# An antibody Fv against a Pseudomonas ubiquitin-like domain

The binder covers one face of a ubiquitin-like domain-containing protein from Pseudomonas: exposed beta strands, a neighbouring loop, a short helical stretch and the tail of the sequence shown.

Target: MKVMTINLTIVTPTGKRLNFDFEGQETTIDAVKEAVLSREGIPLETQRLIYKGKQLEDGLTIGDYNIDNGMELHLILRM

Starting design: VH: QVQLQQSGAELVKPGASVKLSCKASGYSITDYLMYWVKQRPGQGLEWIGEIFSRIDFINFNEKFKSKATLTVDKSSSTAYMQLSSLTSEDSAVYYCTRVGPQAYWGQGTLVTVSA VL: DIQMTQSPASLSVSVGETVTITCRASENIYGDVAWYQQKQGKSPQLLVYAANRLGDGVPSRFSGSGSGTQYSLKINSLQSEDFGSYYCQHGLRLPPTFGGGTKLEIK

Backbone model:
């Protein structure tokens, strides 16, 4: 089975939209946060990702939350 | 300059409700997570709940889930916390705070529940 | 709920001294610790987040450290404006909880 690229938009607290490509549904939430850190310099520990009103947990995957290609995640900064 | 201006002190009777306000200026209230915090004399600080109004993301401490309601009026840039069924345990100073590396706190609202 | 045990409860020190305040969590909190300062009659203010990151505008004489269940706030070369109360807070999961506070007084 072909591993499909998943494009996600991360919407920052101010509404800025950041596009990322990930390799498949097995991408972990903490890998998504690492991508945000690499691009924006935002520490992992301050990142909270929200999808359909639900806070996403680091040990789970994009697939565990049924996040499809082209979906938006909202970033909230804690602390 | 960023400011969180909270409403004035409240003296209320047991069983009543009170609605506290927190007006944000100098920034967009939808851009930051806001906490509400309780401080009783000599008892330290308790986290009541949080609201991120851009997406209506709201969470509560279970202790306060049936006590507190959090809302934001975006047009007036004002956050609200309503406390219901007041008892003497609710007598405290209540703070709103903008969460982030550059954090700002309101000045606090004293609520006194007295028969 | 995760318990945050803060020590000492109070401390009497002189300007220029170095102070360390500790906070112990009832379980591993993975560095998800903030420190706040509250002066008498005022609201709390953020000093440190994520265990060791300074809040914006916070003087470099403040520093945080620790891991696992044990965390510390250090104030080097205490200034007169540093007297007040200090609180730690974990943010690992709901509800975030605070330590009981440390009152820092002038000797």
């Amino acid at each position: 089975m072909k591993v499909m690229t998943i494009n996600l938009t991360i919407v920052t607290p101010t509404g800025k939209r950041l596009n990322f490509d990930f390799e498949g549904q097995e991408t972990t939430i903490d890998a998504v946060k690492e991508a945000v850190l690499s691009r924006e310099g935002i520490p992992l520990e301050t990142q909270r990702l929200i999808y359909k009103g639900k806070q996403l947990e680091d040990g789970l995957t994009i697939g565990d939350y049924n996040i499809d290609n082209g979906m938006e995640l909202h970033l909230i900064l804690r602390m | 300059q960023v400011q969180l201006q909270q409403s004035g002190a409240e003296l209320v009777k047991p069983g009543a409700s009170v609605k506290l306000s927190c007006k944000a200026s100098g920034y967009s209230i939808t851009d930051y997570l806001m906490y509400w915090v309780k401080q009783r004399p000599g008892q330290g600080l308790e986290w009541i709940g949080e609201i991120f109004s851009r997406i209506d993301f709201i969470n509560f401490n279970e202790k306060f889930k049936s006590k507190a309601t959090l809302t934001v009026d975006k047009s007036s840039s004002t956050a609200y916390m309503q406390l219901s069924s007041l008892t003497s345990e609710d007598s405290a100073v209540y703070y709103c705070t903008r969460v982030g590396p550059q954090a700002y706190w309101g000045q606090g609202t004293l609520v006194t529940v007295s028969a | 709920d995760i318990q945050m045990t803060q020590s000492p409860a109070s401390l009497s020190v002189s300007v220029g001294e170095t102070v360390t305040i500790t906070c112990r969590a009832s379980e591993n909190i993975y560095g998800d610790v903030a420190w706040y300062q509250q002066k008498q009659g005022k609201s709390p203010q953020l000093l440190v987040y994520a265990a060791n990151r300074l809040g914006d505008g916070v003087p470099s004489r403040f520093s945080g450290s620790g891991s696992g269940t044990q965390y510390s706030l250090k104030i080097n070369s205490l200034q007169s404006e540093d007297f007040g109360s200090y609180y730690c807070q974990h943010g690992l999961r709901l509800p975030p909880t605070f330590g009981g506070g440390t009152k820092l007084e002038i000797k």

Nothing here is measured: the structures, and the effect of every swap, are inferred from computer predictions. Numbering runs sequentially along each chain, and residues not labelled heavy-chain or light-chain belong to the target. Each variant is built on and compared with the baseline, the best design up to that point.

## The tail and the strands beside it

Q: What does light-chain D32S do in CDR-L1?

A: Predicted affinity is higher, and this variant becomes the baseline. The aspartate's salt bridge with R78 goes, as does one between light-chain R53 and E45, and serine only grazes E45 and R78. However, light-chain Q89 and G91 now hydrogen-bond to the backbone of M79, and light-chain L92 to that of R78. A small, neutral side chain may let the tail settle against CDR-L3.

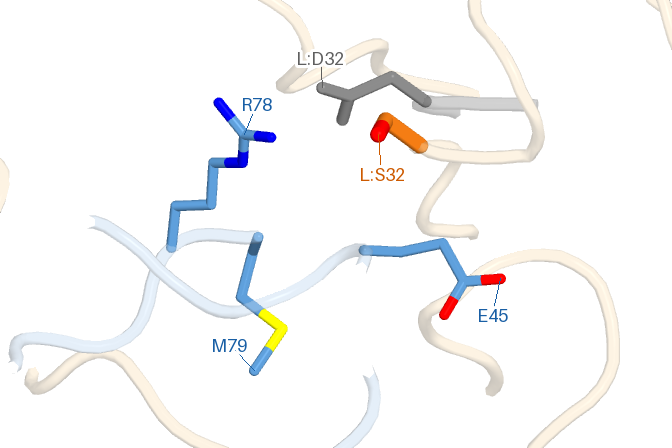
Light-chain D32S near E45, R78 and M79, with the old side chain gray, the new one orange and target residues blue. Here and below, any dashes link polar atoms that lie close in one sampled model; the text follows the consensus of the predictions, so the two can differ.

Q: What about heavy-chain P101L in CDR-H3?

A: The swap is predicted to be damaging, and the baseline stays. Leucine rests against L77, which proline only brushed, but heavy-chain F52 loses P13 and light-chain Y49 loses T46. Losses so far apart suggest that the whole binder shifts.

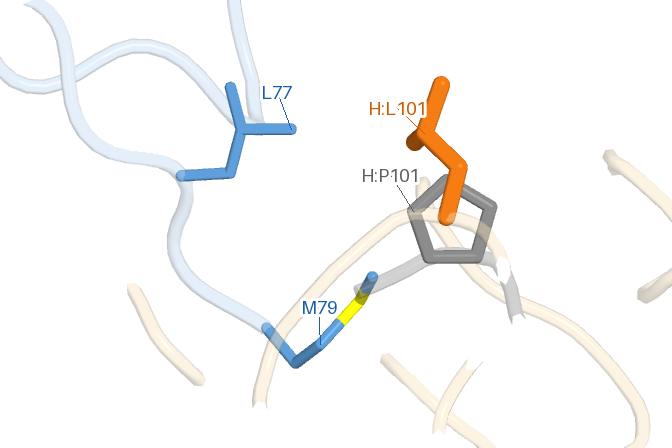
Heavy-chain P101L beside L77 and M79.

Q: How does heavy-chain I55P fare together with light-chain G91R?

A: Predicted affinity is far lower, so neither is kept. The model finds no reliable binding arrangement. In the baseline, the isoleucine covers I50 and H74, and the glycine makes a backbone hydrogen bond with M79. Proline could distort CDR-H2, or arginine could crowd the tail.

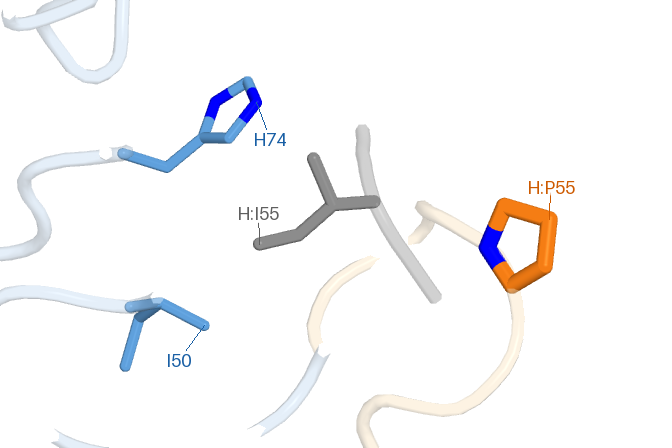
Heavy-chain I55P, laid onto the baseline's pose, with I50 and H74.

## CDR-H1 and the light-chain loops

Q: What follows from heavy-chain L33T with light-chain L92Y?

A: The pair is predicted to be advantageous and forms the new baseline. Leucine lay against I76, whereas threonine only skims I76 and L77, and heavy-chain F57 gives up a contact with R48. The tyrosine keeps the hydrogen bond to R78's backbone. These contacts do not explain the gain, and neither swap can take sole credit.

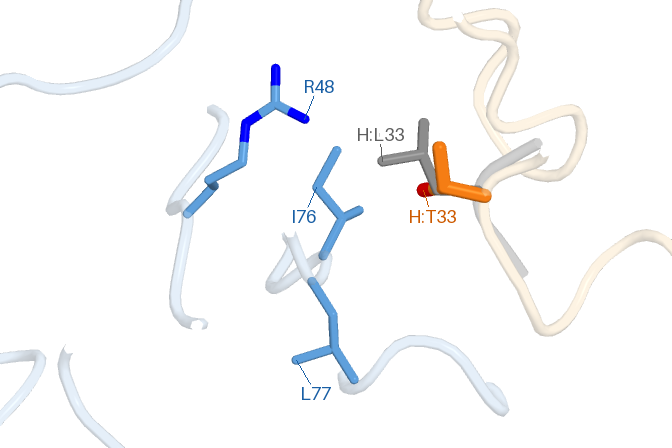
Heavy-chain L33T with R48, I76 and L77.

Q: What happens with two aromatic swaps, heavy-chain D31W and T33F?

A: They are predicted to be severely damaging and are dropped. The aspartate sat against T14 and the threonine lay just within reach of I76 and L77. The variant cannot be placed with confidence, perhaps because CDR-H1 has too little room for the rings.

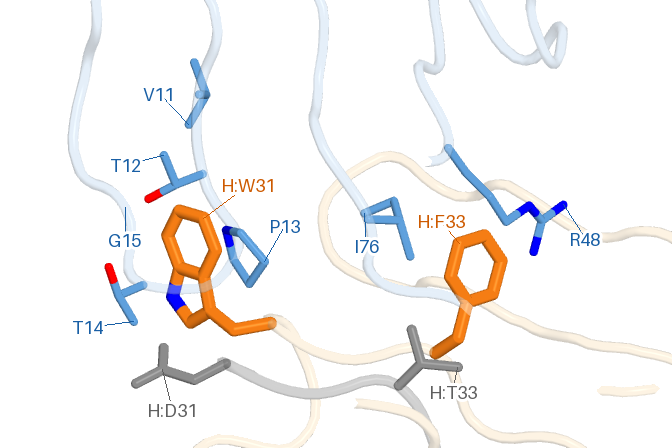
Heavy-chain D31W and T33F near the V11 to G15 stretch, R48 and I76.

Q: And heavy-chain D31G with light-chain S32D?

A: Predicted affinity is much lower, leaving the baseline unchanged. Glycine retains only faint contact with P13 and T14. The light-chain serine, which in this baseline hydrogen-bonds to E45's backbone, gives way to an aspartate that pairs with R48. The loss agrees with the earlier benefit of removing this acid, though the glycine may contribute.

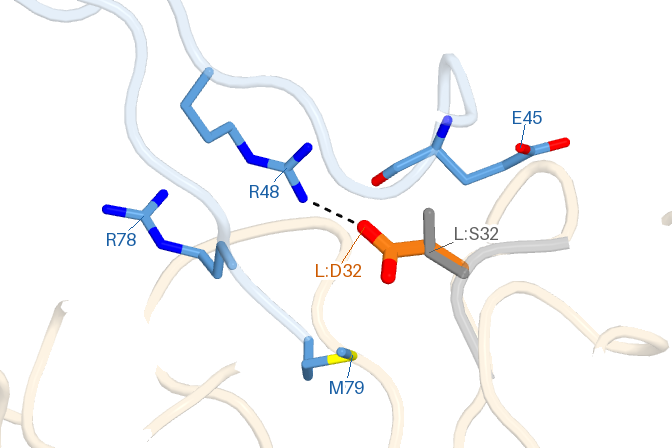
Light-chain S32D among E45, R48, R78 and M79.

## Around R78 and M79

Q: What comes of heavy-chain G100L plus light-chain Y49E?

A: The prediction is a large loss of affinity, and both are discarded. No dependable complex emerges. The glycine lay at the fringe of M79, while the framework tyrosine pressed against T46 and M79. Leucine may crowd the tail, and glutamate replaces an aromatic surface with a charge poorly suited to methionine.

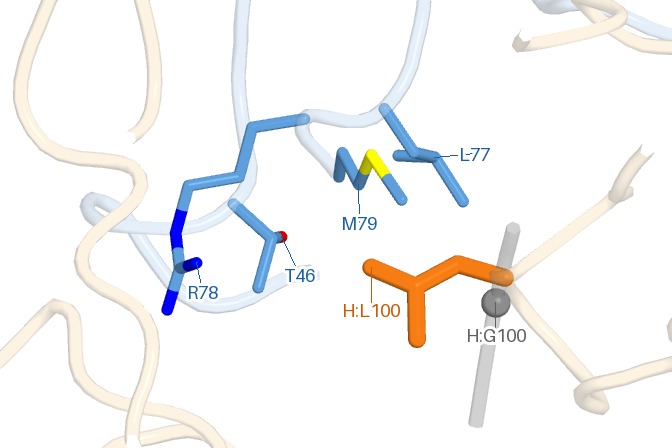
Heavy-chain G100L with T46, L77, R78 and M79.

Q: How do light-chain S32T and Y92H compare with the baseline?

A: Predicted affinity is higher, and both carry forward. Serine's hydrogen bond to E45's backbone is exchanged for threonine's packing against R78, while histidine preserves the bond to R78's backbone. Threonine's extra methyl group plausibly suits arginine's hydrocarbon stem, but the swaps are not tested separately.

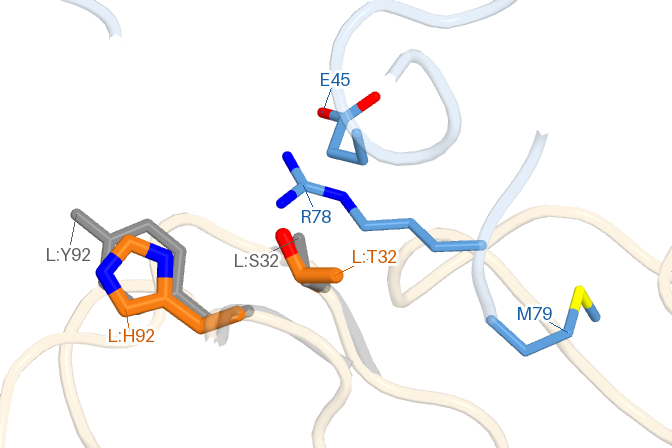
Light-chain S32T and Y92H near E45, R78 and M79.

## The P13 loop and I76

Q: What is the effect of heavy-chain D31L and F52L?

A: Together they are predicted to be strongly damaging, so the baseline stands. Heavy-chain L31 leaves T14 and only grazes P13, and heavy-chain L52 keeps I76 but loses P13. Heavy-chain R54 also loses its hydrogen bonds to the P13 and T14 backbone. Although heavy-chain F57 regains R48, the hold on the loop appears to unravel.

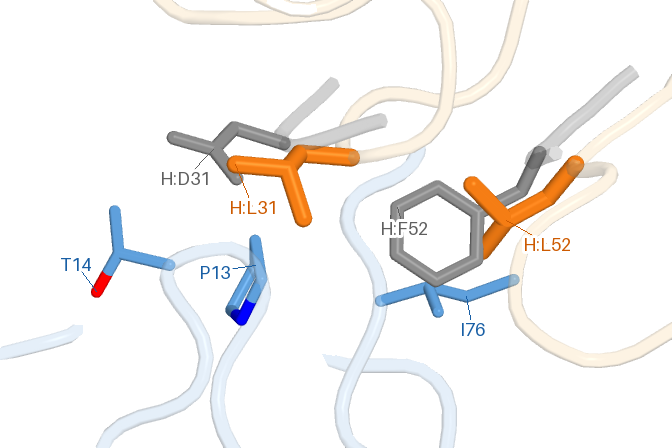
Heavy-chain F52L and D31L with P13, T14 and I76.

Q: What does heavy-chain T33W do alone?

A: Predicted affinity is far lower, and threonine stays. Its light contact with I76 and L77 gives way to a model with no trustworthy placement. This single swap suggests limited space, consistent with the phenylalanine variant and with the gain that accompanied shrinking leucine to threonine.

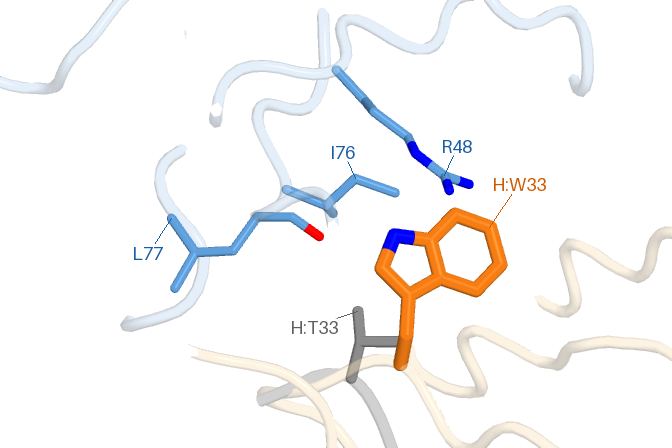
Heavy-chain T33W beside R48, I76 and L77.

Q: What about heavy-chain R54F combined with light-chain T32N?

A: The combination is predicted to be very damaging and is set aside. The arginine lay against T14 and donated hydrogen bonds to the P13 and T14 backbone. A phenylalanine side chain cannot donate these, and it contacts H74 instead. Asparagine sits against E45 where threonine met R78, so contacts change on both sides of the interface.

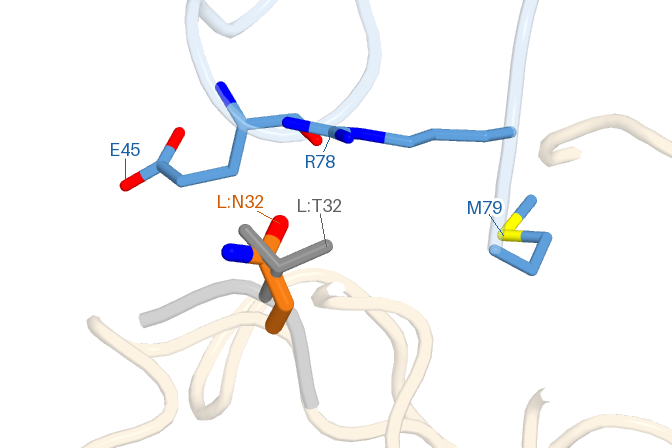
Light-chain T32N with E45, R78 and M79.

## CDR-H3 and the tail

Q: How does heavy-chain G100P fare with light-chain H92Q?

A: Predicted affinity is much lower, and neither swap is retained. Glutamine keeps the bond to R78's backbone. Proline meets R78 and M79, where glycine only brushed L77 and M79. M79 trades light-chain L46 and Y49 for heavy-chain Y35 and light-chain Y36, heavy-chain V99 loses R78, and light-chain T32 picks up E45. The tail seems to be pushed into a less favorable seat.

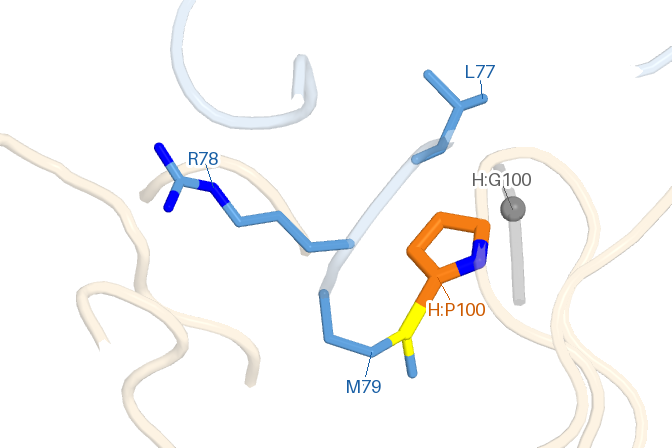
Heavy-chain G100P against L77, R78 and M79.

Q: And heavy-chain D31S with G100M?

A: This variant has lower predicted affinity, so the baseline holds. Serine maintains contact with T14, though a hydrogen bond from heavy-chain R54 moves from T14's backbone to T12's. The new methionine lies against L77 and M79, but heavy-chain V99 loses L77. M79 again leaves light-chain Y49 for heavy-chain Y35 and light-chain Y36, suggesting that a side chain at heavy-chain 100 displaces it.

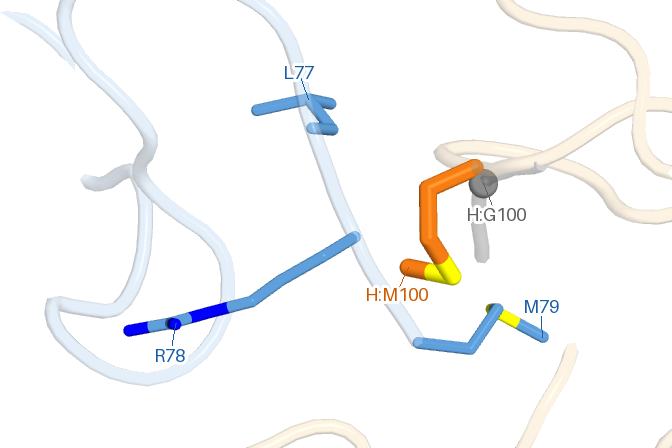
Heavy-chain G100M beside L77, R78 and M79.

## CDR-H2 and the light-chain loops

Q: What results from heavy-chain E50Y and light-chain T32E?

A: A steep drop in affinity is predicted, and both are rejected. The model settles on no convincing arrangement. Tyrosine cannot replace the glutamate's salt bridge with R48. The other swap exchanges threonine's contact with R78 for an acid near E45, where repulsion is possible. Either could account for the drop.

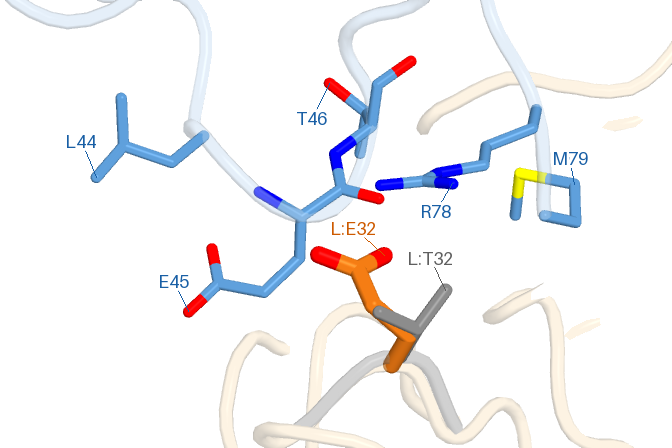
Light-chain T32E, laid onto the baseline's pose, with L44, E45, T46, R78 and M79.

Q: What do heavy-chain F52Y and light-chain H92N change?

A: They are predicted to be tolerated, with affinity about the same, and the baseline is kept. Tyrosine preserves the ring's contacts with P13 and I76 and adds a hydrogen bond to P13's backbone. Asparagine keeps the bond to R78's backbone. The added bond brings no evident net gain in this pairing.

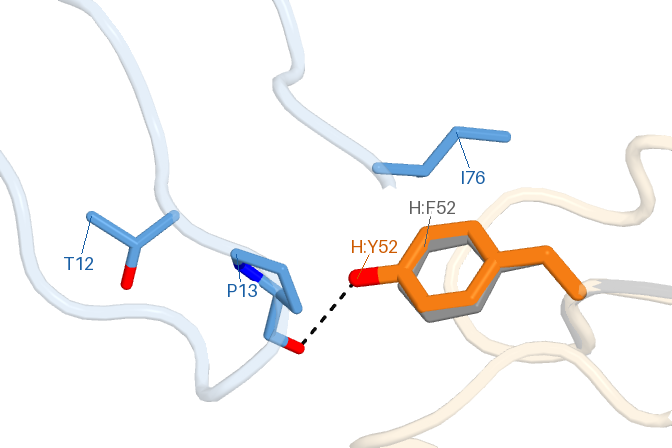
Heavy-chain F52Y with T12, P13 and I76.

## What this target wants from a binder

The best design carries heavy-chain L33T and light-chain D32T and L92H relative to the start. Its predicted affinity is far higher, and its interface is modelled with confidence.

Final design: VH: QVQLQQSGAELVKPGASVKLSCKASGYSITDYTMYWVKQRPGQGLEWIGEIFSRIDFINFNEKFKSKATLTVDKSSSTAYMQLSSLTSEDSAVYYCTRVGPQAYWGQGTLVTVSA VL: DIQMTQSPASLSVSVGETVTITCRASENIYGTVAWYQQKQGKSPQLLVYAANRLGDGVPSRFSGSGSGTQYSLKINSLQSEDFGSYYCQHGHRLPPTFGGGTKLEIK

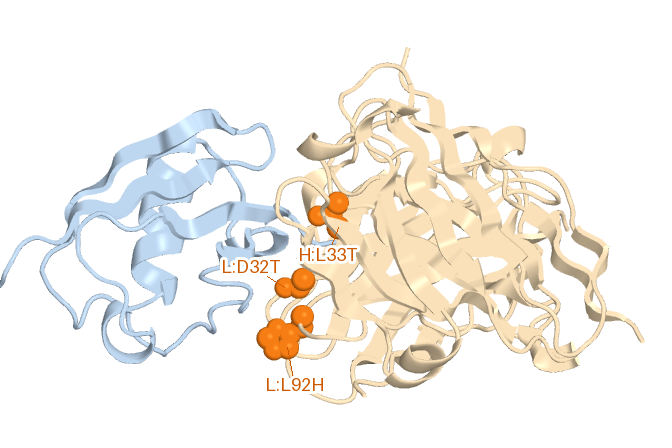
The whole final complex, with the target pale blue, the binder pale orange and side chains that differ from the start as orange spheres.

At the tail, the predictions favor hydrogen bonds to the backbone: heavy-chain Y35 and light-chain Q89 to M79, and light-chain 92 to R78, a bond that survives with every residue tried there. Heavy-chain V99 and light-chain L46 and Y49 give M79 hydrophobic surroundings. Light-chain 32 does best small and neutral, as threonine or serine, and CDR-H3 does best with heavy-chain G100 and P101 intact.

Across the strands and loop, the favored design has an aromatic ring at heavy-chain 52 against P13 and I76, hydrophobic heavy-chain I55 and F57 over I50, and a small residue at heavy-chain 33. Heavy-chain E50 pairs with R48, heavy-chain R54 bonds to the P13 and T14 backbone, and heavy-chain D31 rests on T14. Most of these positions change only in paired swaps, so their individual importance is uncertain.

The predictions argue against large rings at heavy-chain 33, acids at light-chain 32 and added bulk in CDR-H3. A new local contact can come at the cost of others, so each swap is best judged across the whole interface.